User: The target is a flavodoxin from Bacteroidia: MGNLQDDFETFVDTLSLCNLEGKKVALFGLGDQFTYPDTFCNGMGKLYEIIKDKGCVFVGAWPCEEYDFSDSLALIDGKFIGLALDEDNEPDLTDYRLKEWVKIL

The starting minibinder is: QDVDPSDVKGLKIAYENVELSEEEIRRLIREYARLFLRIKELYEEKEGRPVNLKPLPYFSGYVPAAMIIFEN

The two are predicted to dock like this:
Amino acid sequence: MGNLQDDFETFVDTLSLCNLEGKKVALFGLGDQFTYPDTFCNGMGKLYEIIKDKGCVFVGAWPCEEYDFSDSLALIDGKFIGLALDEDNEPDLTDYRLKEWVKIL
Amino acid sequence: QDVDPSDVKGLKIAYENVELSEEEIRRLIREYARLFLRIKELYEEKEGRPVNLKPLPYFSGYVPAAMIIFEN
């Protein structure tokens, strides 16, 4: 895993330097709202913070009302900044969520 | 049926401070590839044309996410 880690640390630097000026960008993330209710889809929130000032336009903000979590860094102005999916607890809802989400992209 | 990540053109992975084993990372990459290909399929159906979407999975600790960049 150490060699893999070294390679992918370069990808993090690339992400921080990428030029997203004028690009349309959508985010999606996986989380386990039951096991990790305080940090549900926090990776999506962290990714947003890295790229929010890179000149892109975010699309695909997603309602949070049908989920059972307590806190998430991915909540911006009362909605998820992208699509939240729970393959651990609600795998049967994934395709429905994808179909509805694509309509708003 | 899991999709092989090598089948997703242009796939790059960004991560930091990963707490996952190589096997778990490979599993999550396959899951994100499957989801991305489904999103692309649905979006192309909606648009009525092929589209250029660039995925970038992001891993930080145990909290994965992905970005999709829309290219013209």

Where do they meet?

Reply: The binder's third strand pairs with the target strand from Lys24 to Phe28. Its helix covers target Phe28, Leu30, Leu98 and Val102, while its other strands reach Phe8, Leu15 and Leu47. All structures and binding outcomes here are computed, not measured.

User: Binder Ala66 touches target Phe28, and Phe70 lies against target Lys24, Val25, Ala26 and Leu105. Would ordering A66R with F70M give me a better binder?

Reply: No, a worse one is predicted. Both keep their backbone hydrogen bonds, but Met70 trades target Val25 for Val59 and the binder shifts. Flexible methionine may fill this site less well than a ring.

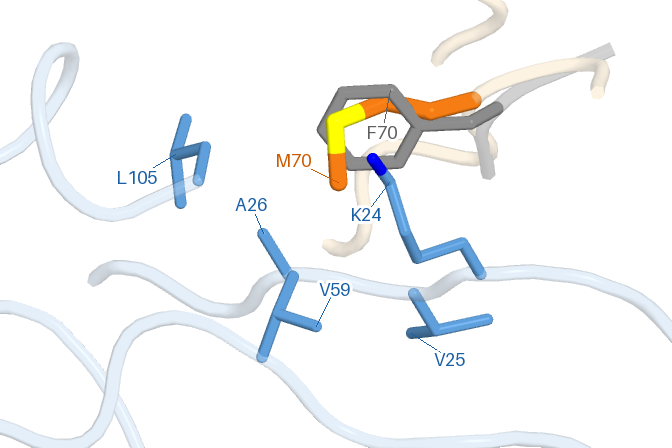
F70M beside target Lys24, Ala26 and Leu105, with the old side chain gray, the new one orange and target residues blue. Only one of the repeated predictions is pictured each time, with dashes for its possible hydrogen bonds; the text follows the consensus of the predictions, so the two can differ.

User: Binder Tyr32 touches target Phe28 and hydrogen-bonds to Leu30's backbone; Tyr43 hydrogen-bonds to target Lys24. After Y32W and Y43R, is binding more or less avid?

Reply: Less avid, the prediction suggests. Trp32 keeps only Phe28. Arg43 bonds to target Leu105's backbone but puts positive charge beside Lys24, where repulsion is plausible.

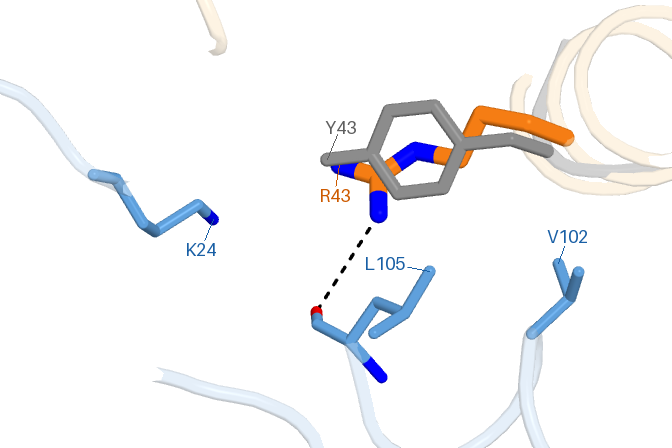
Y43R with target Lys24, Val102 and Leu105.

User: Quick question: do L35F and F70S improve binding? Binder Leu35 touches target Phe28, Leu30 and Leu85, and Phe70 covers the target strand.

Reply: No, predicted binding is far worse. Phe35 reaches more of the target, but Ser70 loses its hydrophobic contacts and backbone bond to Lys24, and the binder shifts. Unfastening that strand end may be the larger cost.

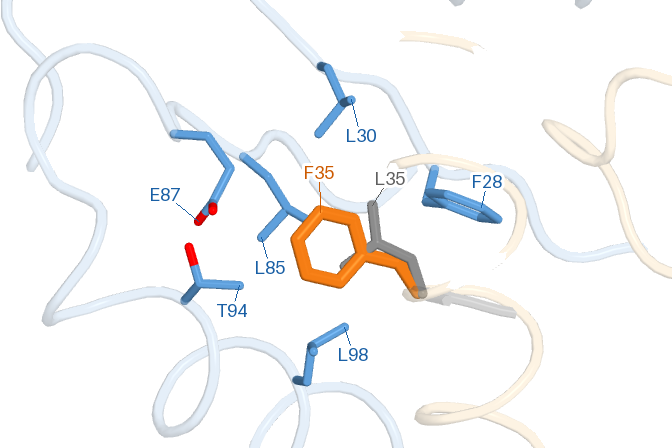
L35F with target Phe28, Leu30, Leu85 and Leu98.

User: Should I expect a boost from I13V, Y15R and E31K? Binder Ile13 touches target Phe8, Tyr15 grazes it, and Glu31 meets target Leu30 near the like-charged Glu87.

Reply: No, expect essentially no change. Lys31 keeps Leu30 without the like-charge pairing, while Val13 and Arg15 only brush the target. A small gain and loss might cancel.

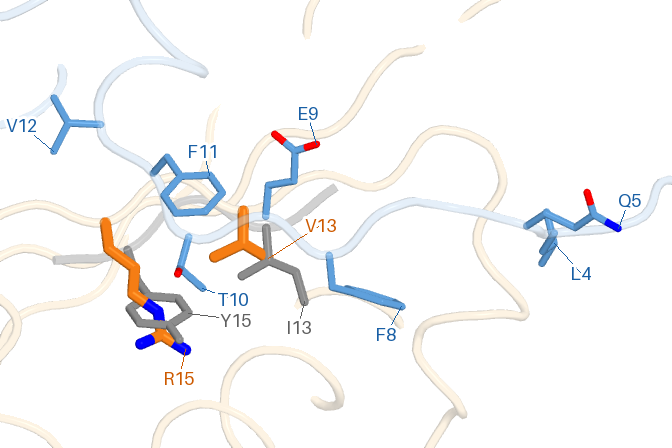
Y15R and I13V near target Phe8, Glu9 and Phe11.

User: Binder Met67 touches target Val25, and Glu71 forms a salt bridge with target Lys23. Would M67I and E71F tighten or loosen the grip?

Reply: Loosen it, by prediction. Ile67 adds target Leu27 and Leu47, while Phe71 rests against Lys23 without a charge to pair. The lost bridge may contribute, though it proves nothing in a double edit.

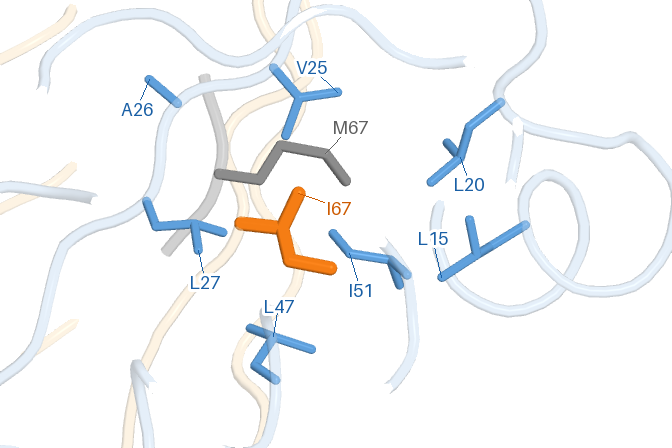
M67I with target Val25, Leu27 and Leu47.

User: Would E16F, Y58N and I68V give me a better binder? Binder Glu16 has no lasting partner, Tyr58 touches target Leu15, Leu47 and Ile50, and Ile68 touches target Phe28 and Trp101.

Reply: No, a far worse one is predicted. Phe16 finds target Phe8 and Lys46, but Asn58 loses its partners and Val68 falls short of Trp101. Both smaller side chains probably leave hydrophobic surface uncovered.

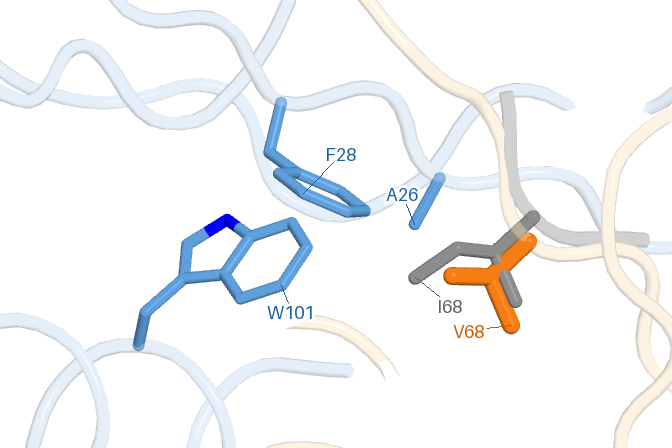
I68V with target Ala26, Phe28 and Trp101.

User: Binder Leu28 makes no regular contact, while Phe70 reaches target Val25 and Leu105. After L28K and F70Y, is binding more or less avid?

Reply: Less avid in the model. Lys28 finds no partner. Tyr70 keeps its backbone bond but loses Val25 and Leu105, and binder Glu71's salt bridge goes. The added hydroxyl may suit this nonpolar spot poorly.

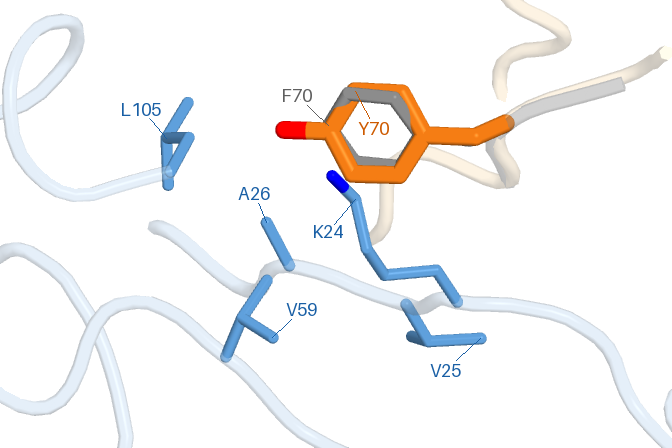
F70Y with target Lys24, Val25, Ala26 and Leu105.

User: Do E22S and I69L help? Binder Glu22 skims target Met1 and Leu4, and Ile69 touches target Leu20 and Lys23.

Reply: No, computed binding is worse. Ser22 makes no contact, Leu69 loses Leu20, and binder Glu71's bridge goes again. Isoleucine, branched close to the backbone, may support this strand better.

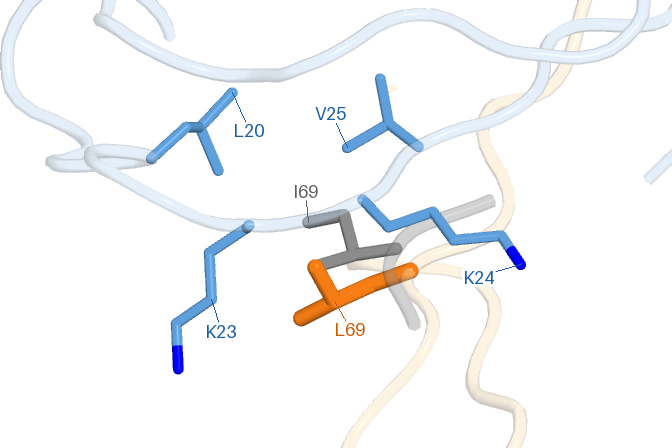
I69L with target Leu20 and Lys23.

User: Binder Ile39 sits against target Phe28, Leu98 and Trp101, and Tyr43 against target Lys24, Val102 and Leu105. Should I expect a boost from I39K and Y43R?

Reply: No, expect a large decline. The binder docks differently, with Lys39 unpartnered and Arg43 just grazing target Leu4. Burying lysine's charge in that hydrophobic patch is probably too costly.

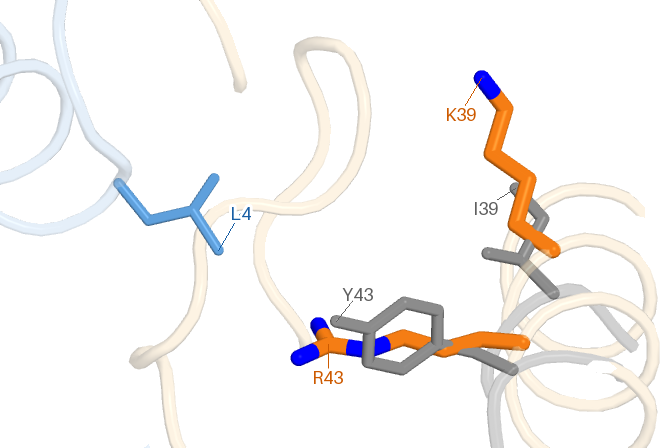
Y43R and I39K with target Leu4, the old binder laid onto the new pose.

User: Would K46R and A65M tighten or loosen the grip? Binder Lys46 meets target Val102 and Leu105's backbone, and Ala65 nestles against target Gly43 and Met44.

Reply: Loosen it, the model says. Arg46 adds a backbone bond to Val102 but nears the positive target Lys24. Met65 leaves alanine's niche and binder Tyr58 loses target Leu47 and Ile50, suggesting crowding.

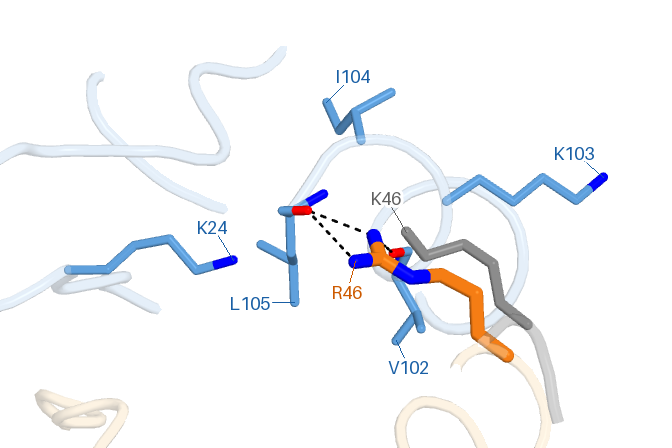
K46R with target Lys24, Val102 and Leu105.

User: Would Y15H, R38S and M67T give me a better binder? Binder Tyr15 grazes target Phe8, Arg38 bridges to target Asp95 and touches Leu98, and Met67 touches target Val25.

Reply: No, a worse one is predicted. His15 loses contact and Thr67 adds target Leu27. Ser38 cannot reach Asp95, which may loosen the helix: the binder shifts and its Tyr32 leaves target Leu30.

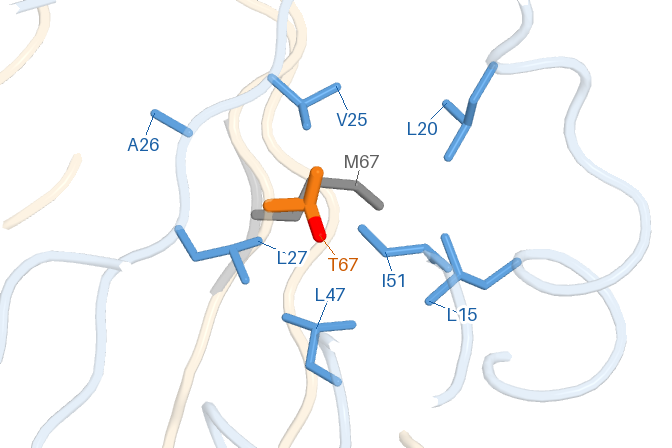
M67T with target Val25 and Leu27.

User: Binder Ile29 has no lasting partner, Val63 touches target Cys41, Asn42 and Gly43, and Pro64 skims target Gly29 and Leu30. After I29L, V63S and P64S, is binding more or less avid?

Reply: More avid, by prediction, and this becomes the current lead. Leu29 reaches target Phe8, while both serines touch only lightly. Binder Lys12 also gains target Phe11. Replacing proline may let the strand settle, but the credit cannot be divided.

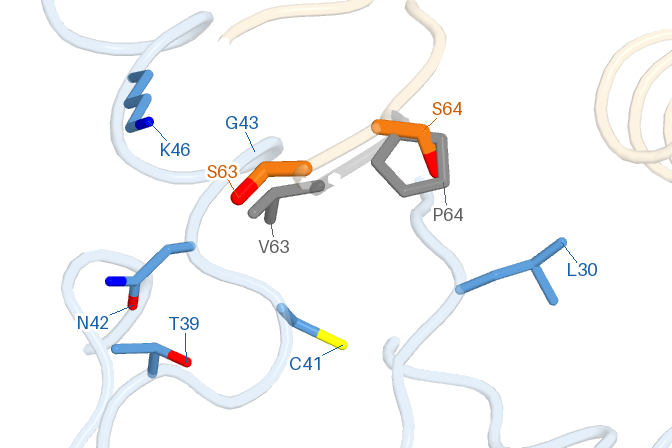
V63S and P64S near target Leu30, Asn42 and Gly43.

User: On the current lead, Ile13 touches target Phe8 and bonds to Phe11's backbone; Tyr58 covers target Leu15, Lys46, Leu47 and Ile50. Do I13F and Y58W help?

Reply: No, predicted binding stays about the same. Both retain those contacts, with Phe13 adding target Thr10 and Trp58 adding Gly43. The original side chains apparently cover enough already.

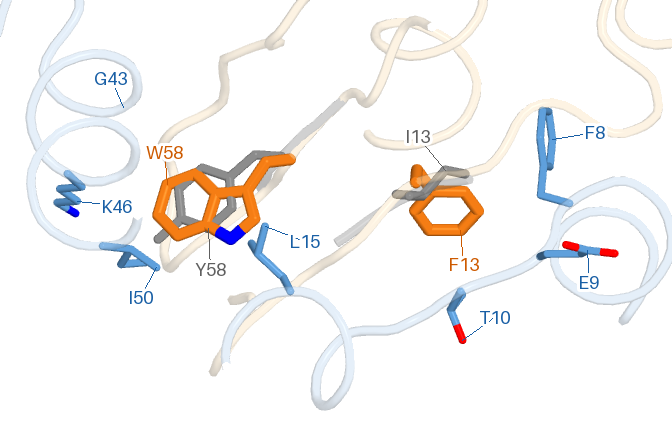
Y58W and I13F with target Phe8, Leu15 and Ile50.

User: Should I expect a boost from A65M, F70Y and E71Q? Binder Ala65 touches target Gly43 and Met44, Phe70 bonds to target Lys24's backbone, and Glu71 bridges to target Lys23.

Reply: No, expect a decline. Met65 takes over binder Ala66's backbone bond to target Phe28, Tyr70 moves to Lys23, and Gln71 to Lys24. The strand pairing seems to slip, perhaps because methionine needs more room.

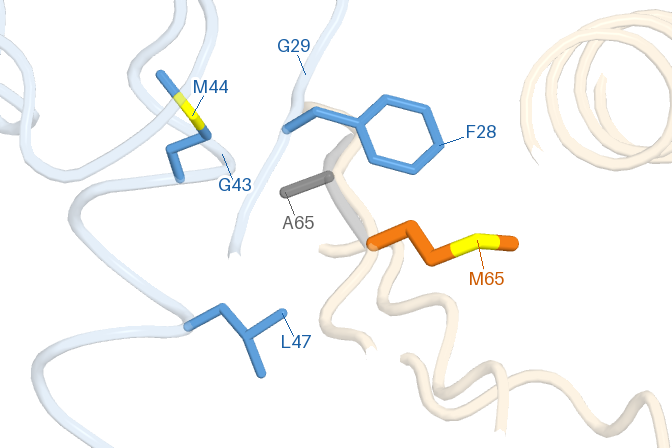
A65M with target Phe28, Gly43 and Met44.

User: Binder Glu22 and Arg26 touch target Leu4, and Tyr43 hydrogen-bonds to target Lys24. Would E22Q, R26H and Y43W tighten or loosen the grip?

Reply: A looser grip is predicted. Gln22 and His26 let go of Leu4. Trp43 touches target Val102 and Leu105 but loses the Lys24 bond, presumably for want of tyrosine's hydroxyl.

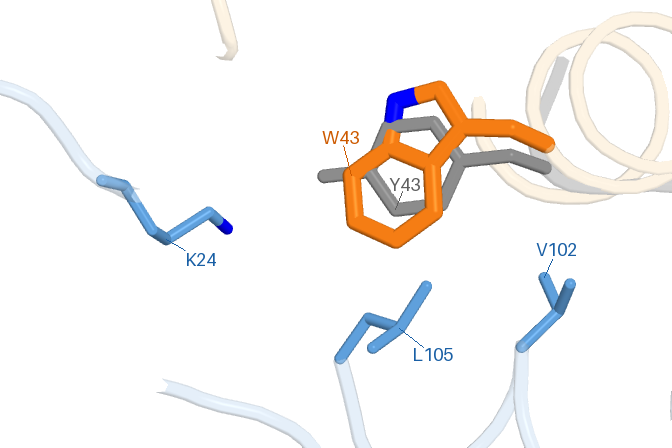
Y43W with target Lys24, Val102 and Leu105.

User: Would Y32I, K46S and E71Y improve on the current lead? Binder Tyr32 spans target Phe28 to Leu30, Lys46 touches target Val102, and Glu71 bridges to target Lys23.

Reply: No, an equivalent binder is predicted. Ile32 keeps only Phe28, Ser46 loses contact, and Tyr71 touches Lys23 without a bridge. Those lost interactions may be dispensable, or offset by binder Ser64's new backbone bond to Leu30.

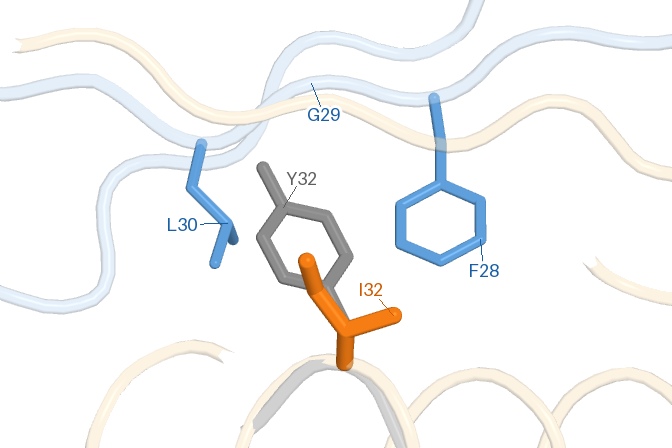
Y32I with target Phe28, Gly29 and Leu30.

User: Binder Glu31 touches target Leu30 near Glu87, and Pro57 has no regular partner. After E31K and P57I, is binding more or less avid?

Reply: More avid in the model, so this is now the current lead. Lys31 keeps Leu30 and removes the like-charge pairing. Ile57 makes no contact but may suit the binder's second strand better than proline. E31K also appears in an earlier neutral design, so neither edit earns sole credit.

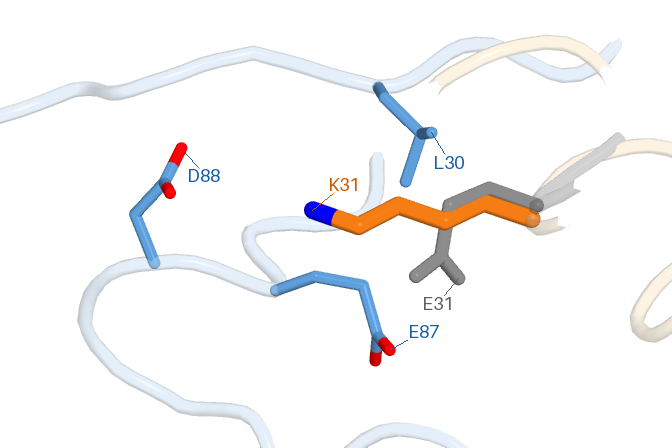
E31K with target Leu30, Glu87 and Asp88.

User: Do L11H, R34K and F70S help the current lead? Binder Leu11 touches target Phe8, Arg34 bridges to target Glu87, and Phe70 covers target Val25, Ala26 and Leu105.

Reply: No, computed binding is worse. His11 and Lys34 lose their partners, and Ser70 keeps only its backbone bond to target Lys24. Binder Ile68 also leaves target Trp101, so thinner hydrophobic packing and the lost bridge could both matter.

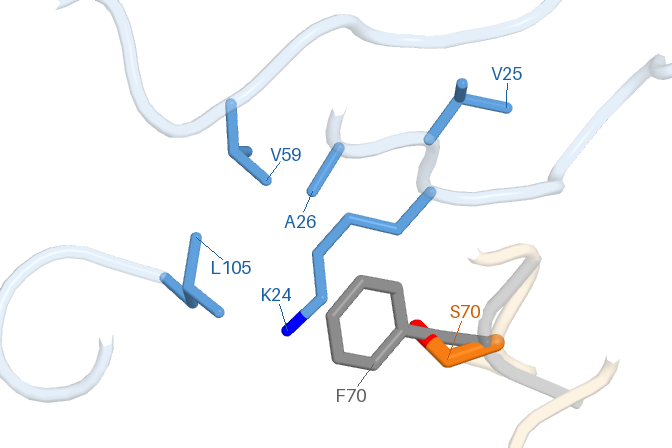
F70S with target Lys24, Val25, Ala26 and Leu105.

User: Binder Leu35 touches target Phe28, Leu30 and Leu85, while Arg49 has no lasting contact. Should I expect a boost from L35I and R49K?

Reply: No, expect much the same binding. Ile35 trades Leu30 for target Glu87 and Leu98, Lys49 stays unpartnered, and binder Lys31 gains a bridge to target Asp88. Either aliphatic shape seems to fit at 35.

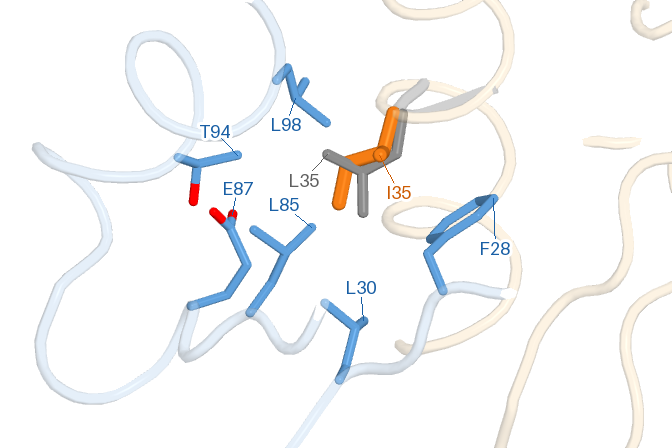
L35I with target Phe28, Leu30, Leu85 and Leu98.

User: Which design is best overall?

Reply: The current lead, carrying I29L, E31K, P57I, V63S and P64S. It is predicted to bind far better than the start, with a confidently modelled interface.

Its sequence is: QDVDPSDVKGLKIAYENVELSEEEIRRLLRKYARLFLRIKELYEEKEGRPVNLKPLIYFSGYSSAAMIIFEN

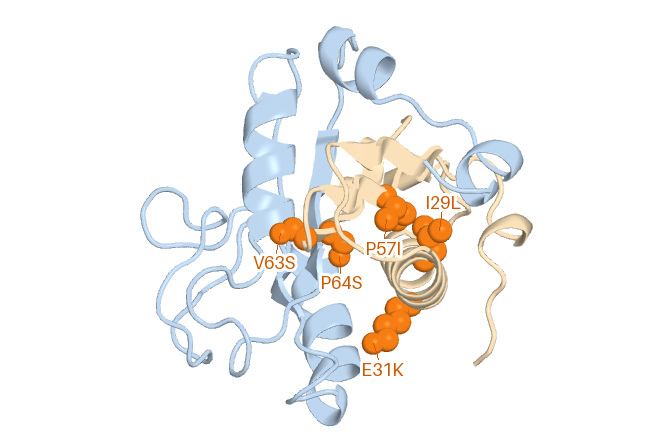
The final complex, target pale blue and binder pale orange, with side chains that differ from the start as orange spheres.

User: What does this target want from a binder?

Reply: The predictions favor a strand paired through binder positions 66, 68 and 70, with small Ala65, isoleucines at 68 and 69, and Phe70. Every design replacing Phe70 fares worse, though always alongside other edits. They also favor a large aromatic at 58 over target Leu15, Leu47 and Ile50.

On the binder's helix, they favor leucine or isoleucine at 35, hydrophobic Ile39 against target Phe28 and Trp101, Tyr43 for target Lys24, and arginines at 34 and 38 for target Glu87 and Asp95. The gains come with Leu29, Ser63 and Ser64 together, then Lys31 with Ile57. Binder positions 32, 46 and 71 tolerate some substitutions.

They argue against charge at 39, arginine near target Lys24, bulk at 65, and small polar side chains at 58 or 70.